User: The target is an IS110 family transposase from Paenibacillus, possibly one domain of it: MQPVVGIDVAKGISVIQAFIDRNEPYGRMKNLQHGEKGFEQLGELLETLKQASGVEPVVVLEATGHYHRSLTEYLKRSGWTHYIV
The starting design is an 84-residue minibinder: SEEEEAERRAEIYIRAFLLYAGASPEEIERFFSAFLRALFAQFRREFPGPPSPGESRIRFFTTLTWWALELIEELREERRRQSR

Structure prediction before any mutation:
């Protein structure tokens, strides 16, 4: 079991979809506002996935010029595994 | 062709992901020589056609992430067995 969160990054907002495992969506596709409250919600989702699976979740996002900087800084500061493609 | 372009973009993504996951250049070369064709065949079966905006892009990236993680672990296990 390997949870993954896919993030489509745009200006000030991202669209996210969590998966608890391969081809198993966890919840609905959601909007994530960039900023403290949005990133806190992302952190809560990631912690929930970790608890439900027993495995560190992986975050995957696409590079979008500068729009992803605050998100990647949050992920680094919080210690979540992430890959930028 | 559009299919060749999609495969080239996927190859760039997989290479970048393997680098971020800590694969060596040799591991990356073995991945492409041993597994890439099979992965593209399976991917096209599960996700026919080009990615649509939003949902298909997320599913595309997450699927490639799982495949890359699995194959890196297989390659590293094989290397450990050969090093004993």
């Amino acid at each position: 079991m390997q949870p993954v969160v896919g993030i489509d990054v745009a200006k000030g907002i991202s669209v996210i979809q969590a998966f608890i495992d391969r081809n198993e969506p966890y919840g609905r596709m959601k909007n994530l506002q960039h900023g403290e409250k949005g990133f806190e919600q992302l952190g809560e989702l990631l912690e929930t996935l970790k608890q439900a699976s027993g495995v560190e979740p992986v975050v995957v996002l696409e590079a979008t010029g500068h729009y992803h900087r605050s998100l990647t800084e949050y992920l680094k500061r919080s210690g979540w595994t992430h890959y930028i493609v | 062709s559009e299919e060749e372009e999609a495969e080239r973009r996927a190859e760039i993504y997989i290479r970048a992901f393997l680098l971020y996951a800590g694969a060596s250049p040799e591991e990356i070369e073995r991945f492409f020589s041993a597994f890439l064709r099979a992965l593209f065949a399976q991917f096209r079966r599960e996700f026919p056609g080009p990615p649509s905006p939003g949902e298909s892009r997320i599913r595309f990236f997450t699927t490639l992430t799982w495949w890359a993680l699995e194959l890196i672990e297989e390659l590293r296990e094989e290397r450990r067995r050969q090093s004993r």
Where do they meet?

Model: Binder helices 1 and 4 lie against the target's strands, around V4, F19, E62, Y83 and V85, and reach loop residues Q2 and R22. All structures and outcomes here are computed, with no affinity measured.

User: Binder Y20, in helix 1, packs against target Y83. What does Y20→Q do?

Model: It is predicted to improve binding greatly, and becomes the working design. Q20 keeps that contact and hydrogen-bonds to the backbone of target I84, while binder Y13 gains a hydrogen bond to target E62. Glutamine's flexible amide probably suits an exposed strand edge.

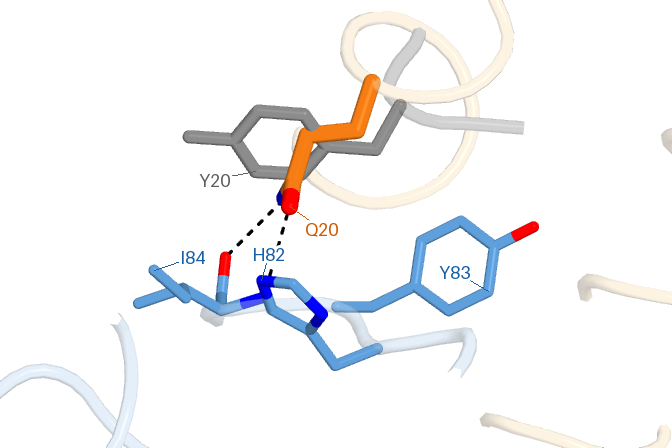
Y20→Q beside target H82, Y83 and I84, with the old side chain gray, the new one orange and target residues blue. Dashes in these pictures mark polar contacts in a single prediction; the text follows the consensus of the predictions, so the two can differ.

User: What about R57→E + W66→T + W67→E, in helix 4? R57 pairs with target E62, and W67 grazes target R22. W66 contacts target Q2, V4, F19, D21 and R22, hydrogen-bonding to Q2's backbone.

Model: The mutant underperforms badly in silico, with no reliable placement. Charge repulsion and the loss of a broad ring could both contribute.

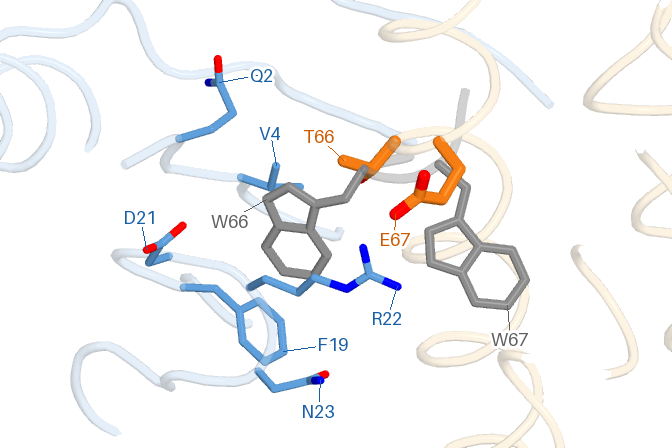
W66→T + W67→E overlaid on the working design's pose, near target F19 and R22.

User: And E46→W + T62→Y + W66→S? Binder E46 pairs with target R22, and T62 rests on target V4 and F19, as W66 does.

Model: Binding is predicted to be severely impaired, and no dependable complex emerges. Tyrosine may crowd a patch that serine leaves partly uncovered.

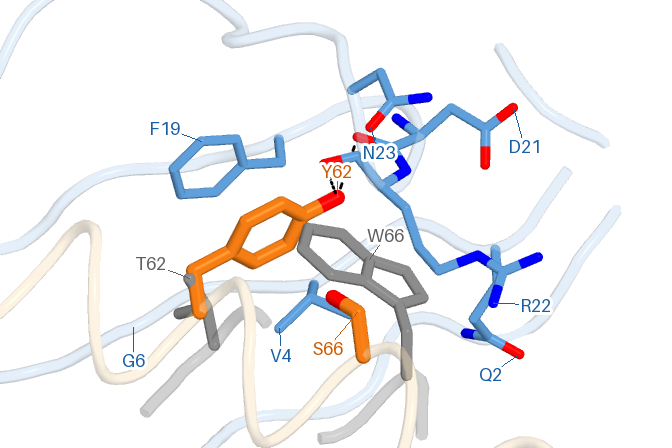
T62→Y + W66→S near target V4, F19 and R22.

User: How does R59→Y + W66→F + L69→Q fare? Beyond W66's contacts, R59 brushes target F19 and P25, and L69 meets target Q2 and Y83.

Model: It underperforms heavily in silico. The docking is too uncertain to assign blame.

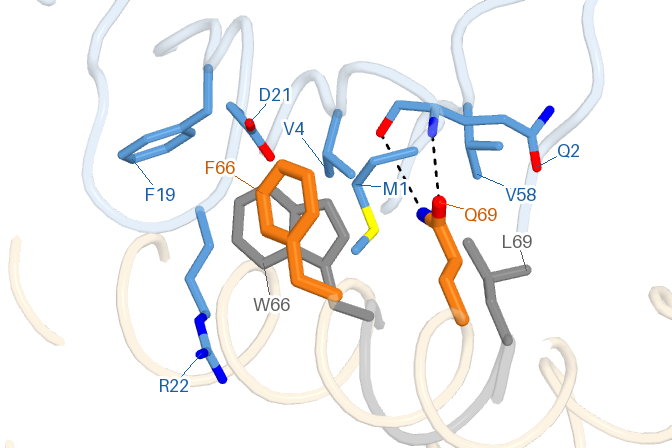
W66→F + L69→Q near target Q2, F19 and V58.

User: What if W66→F alone alters the ring beside target Q2 and F19?

Model: That is predicted to impair binding. F66 keeps most contacts and reaches target M1, but loses Q2. Phenylalanine is smaller and lacks tryptophan's hydrogen-bonding NH, which may explain the cost.

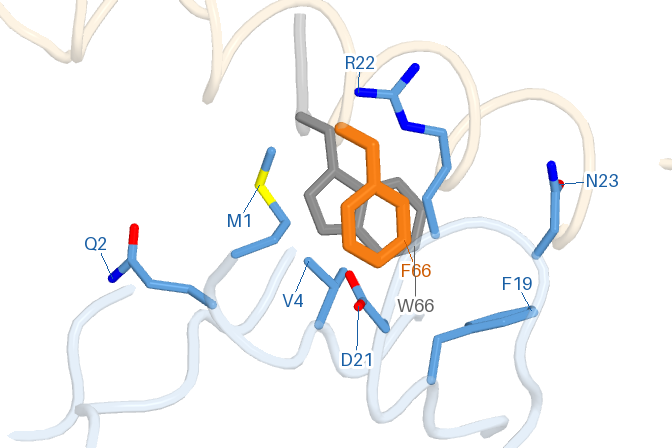
W66→F near target M1, Q2 and F19.

User: Consider Q20→E + I58→E + R59→L. Q20 bonds to target I84, I58 lies over target G6, D8, V15 and Q17, and R59 skims target F19.

Model: The predicted impairment is large, and the binder's position is unresolved. Burying glutamate beside target D8 is a plausible cause.

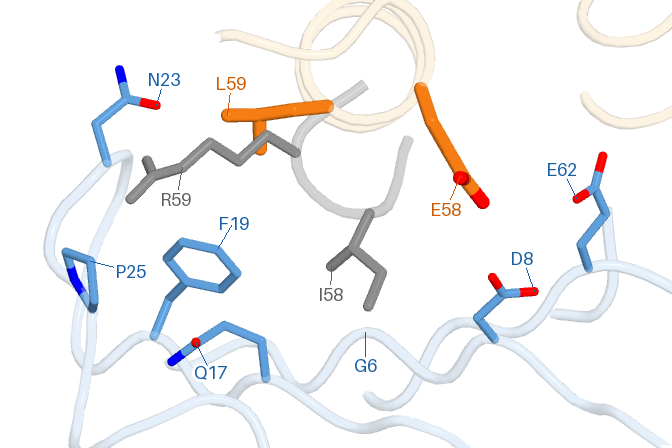
I58→E + R59→L overlaid on the working design's pose, near target D8, Q17 and F19.

User: What of Y13→A + F61→L + L69→Q? Y13 touches target E62 and V85, F61 covers target G6, I7, V60 and E62, and L69 meets target Q2 and Y83.

Model: This mutant underperforms sharply in silico. A13 keeps only target V85, and Q69 only target Q2, while the new leucine contacts target V60, L61 and E62. Losing Y13's hydrogen bond may matter, though no substitution is isolated.

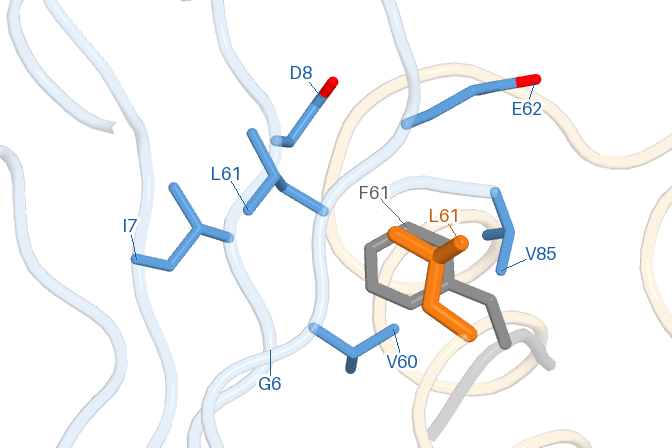
F61→L near target V60, L61 and E62.

User: And A16→L + R59→Y + T62→V? A16 touches target V85, R59 grazes target F19 and P25, and T62 sits on target V4 and F19.

Model: Together they outperform the working design in silico and are carried forward. L16 and V62 keep their partners, and Y59 settles against target F19. More nonpolar surface probably suits these hydrophobic residues, but the credit is shared.

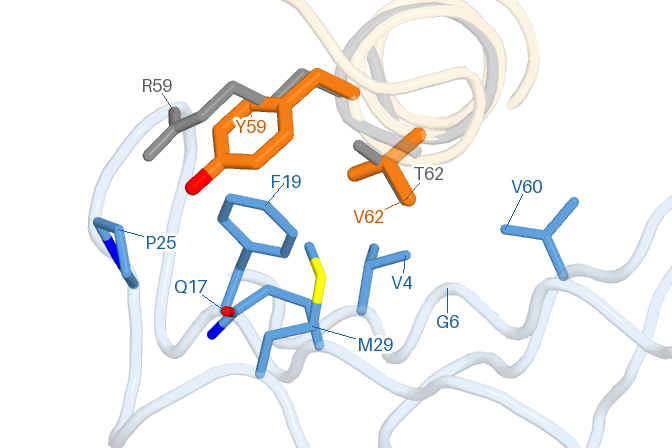
T62→V + R59→Y near target V4 and F19.

User: How about F31→V + E55→A + W66→F? Neither F31 nor E55 makes lasting target contact, while W66 still bonds to target Q2.

Model: Predicted binding is greatly impaired. A55 reaches target M29, V31 stays uninvolved, and F66 again loses target Q2. The drop is larger than with W66→F alone, perhaps because F31 supports the binder's fold.

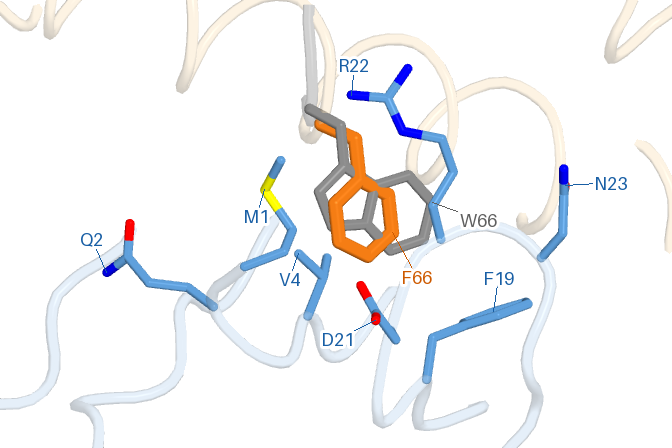
W66→F near target Q2, V4 and R22.

User: Binder I72, in helix 4, leans on target Y83. What happens with I72→M?

Model: It underperforms in silico. M72 holds no steady target contact, and binder F17 and F61 lose some packing. The stiffer, branched isoleucine may keep this edge seated.

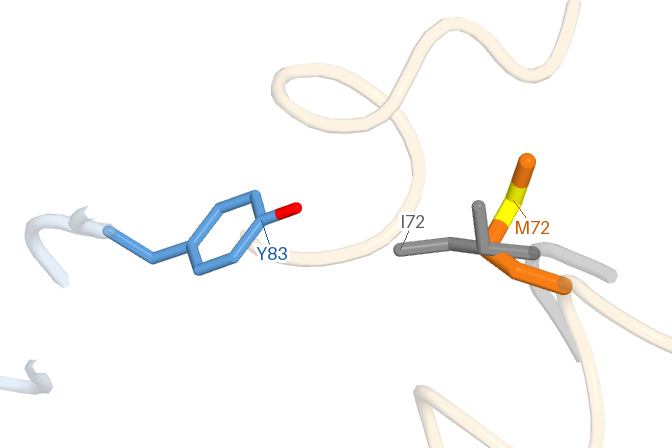
I72→M beside target Y83.

User: What about A21→P + L69→F + E70→M? A21 has no steady partner, L69 touches target Q2 and Y83, and E70 pairs with target R22.

Model: A large impairment of binding is predicted, with no trustworthy pose. Proline could distort helix 1, and methionine cannot form a salt bridge.

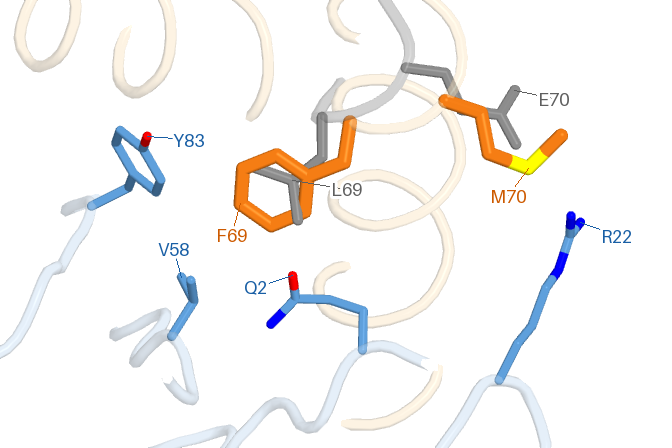
L69→F + E70→M near target Q2, R22 and Y83.

User: Y59, V62 and W66 all contact target F19. How does Y59→W + V62→T + W66→L do?

Model: It underperforms by a wide margin in silico and finds no convincing placement. Leucine probably cannot replace tryptophan's reach, though the other substitutions may contribute.

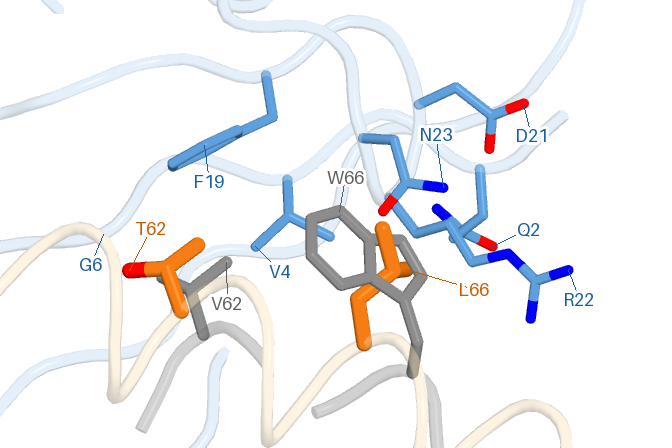
W66→L + V62→T near target V4 and F19.

User: And Q20→F + R57→K + E70→Y? Q20 bonds to target I84, R57 pairs with target D8 and E62, and E70 with target R22.

Model: These are predicted to impair binding severely, leaving the pose uncertain. Phenylalanine cannot make Q20's side-chain hydrogen bond, and lysine may span two acids less well than arginine.

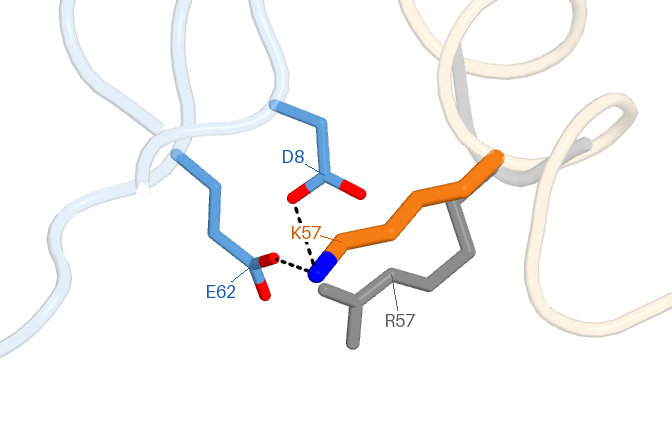
R57→K near target D8 and E62.

User: What does F17→N + E70→D + I72→N do? F17 covers target V60, Y83 and V85, E70 pairs with target R22, and I72 touches target Y83.

Model: The mutant underperforms in silico. D70 keeps the salt bridge, but N17 only skims target Y83 and N72 loses contact. Small polar side chains likely cover this hydrophobic patch poorly.

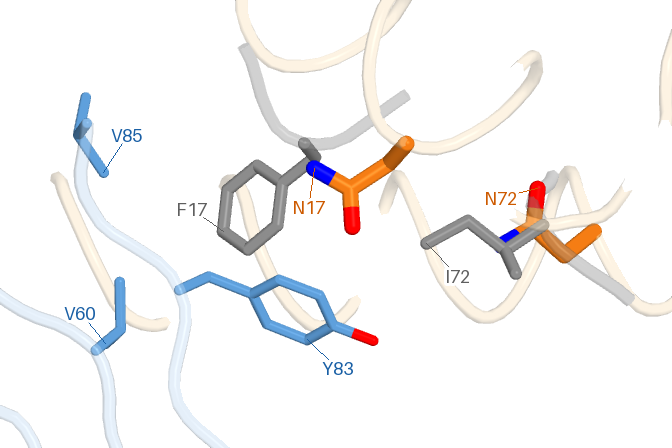
F17→N + I72→N near target V60, Y83 and V85.

User: Consider F61→Y + T65→I + I72→V. F61 contacts target G6, V60, E62 and V85, T65 touches target V4, and I72 target Y83.

Model: Binding is predicted to be strongly impaired, and no credible complex forms. Added bulk at binder 61 and 65 may crowd the interface.

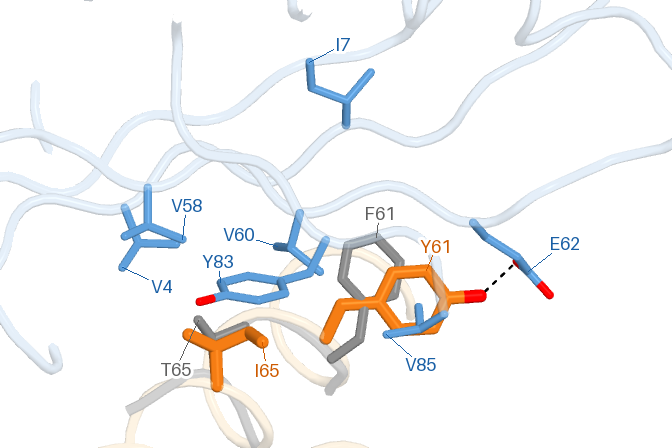
F61→Y + T65→I near target V4, V60 and E62.

User: How about R30→E + Y59→R + F61→A? R30 has no steady target contact, Y59 rests on target F19, and F61 on the patch around target V60.

Model: It underperforms drastically in silico. E30 stays uninvolved, R59 merely brushes target N23, and A61 hardly reaches target V60. Removing both rings probably leaves gaps.

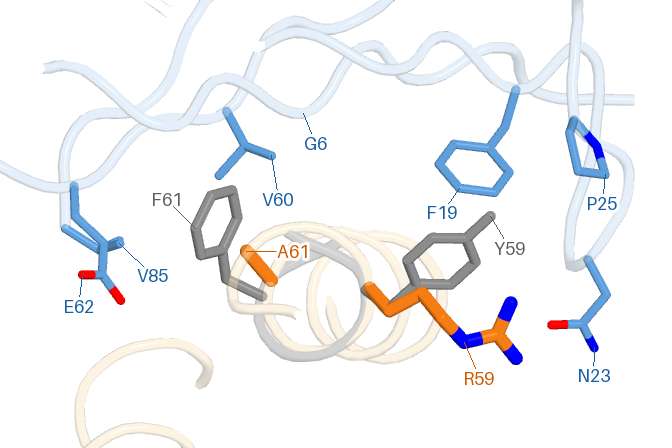
F61→A + Y59→R near target F19, N23 and V60.

User: And F17→I + F61→L + W67→V? F17 and F61 both touch target V60 and V85, among others, while W67 grazes target R22.

Model: This mutant far outperforms the working design in silico and replaces it. I17 contacts target Y83 and V85, binder L61 meets target V60 and L61, and V67 makes no steady contact. Binder A21 gains target Y83 and binder F43 gains target R22, though E70's salt bridge goes. Smaller hydrophobes may let the helices settle, but the contacts don't clearly explain the gain. F61→L also appears in the mutant containing Y13→A, so its own effect remains unknown.

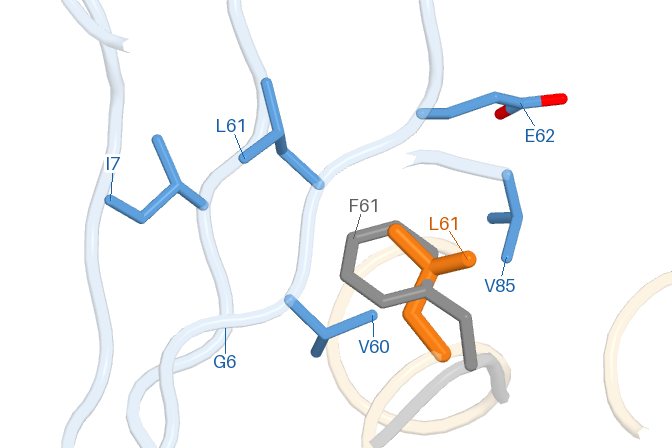
F61→L near target G6, V60 and L61.

User: Which design is best overall?

Model: That one, with a confidently modelled interface and far better predicted binding than the start. It carries A16→L + F17→I + Y20→Q + R59→Y + F61→L + T62→V + W67→V: SEEEEAERRAEIYIRLILLQAGASPEEIERFFSAFLRALFAQFRREFPGPPSPGESRIYFLVTLTWVALELIEELREERRRQSR

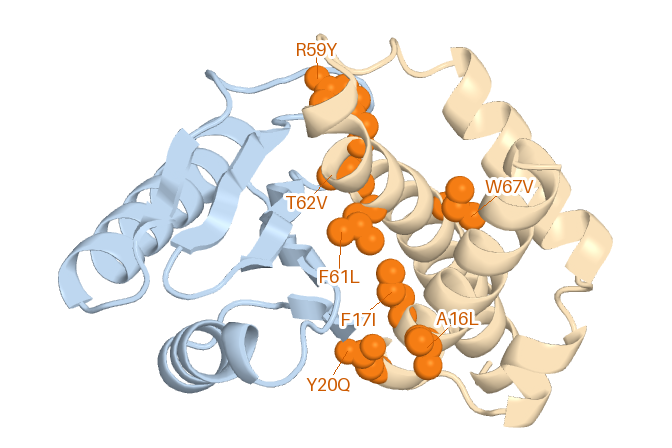
The final complex, target pale blue and binder pale orange, with side chains that differ from the start as orange spheres.

User: What does this target want from a binder?

Model: The predictions favor hydrophobic cover for its strands, bordered by polar partners. Single substitutions support glutamine at binder 20, bonding to target I84's backbone, and tryptophan at 66, spanning target V4, F19 and R22. They also favor isoleucine over methionine at 72, although the final model shows neither I72's contact nor W66's hydrogen bond.

Combined substitutions suggest aliphatic residues at binder 16 and 17 for target V85, I58 over target G6 and V15, leucine at binder 61 for target V60, and Y59 and V62 for target F19. Binder Y13 and R9 engage target E62, R57 pairs with target D8, and E46 with target R22.

The predictions argue against shrinking W66 and, more tentatively, against acids near target D8 and E62, small polar residues facing target Y83, and alanine or extra bulk at binder 61.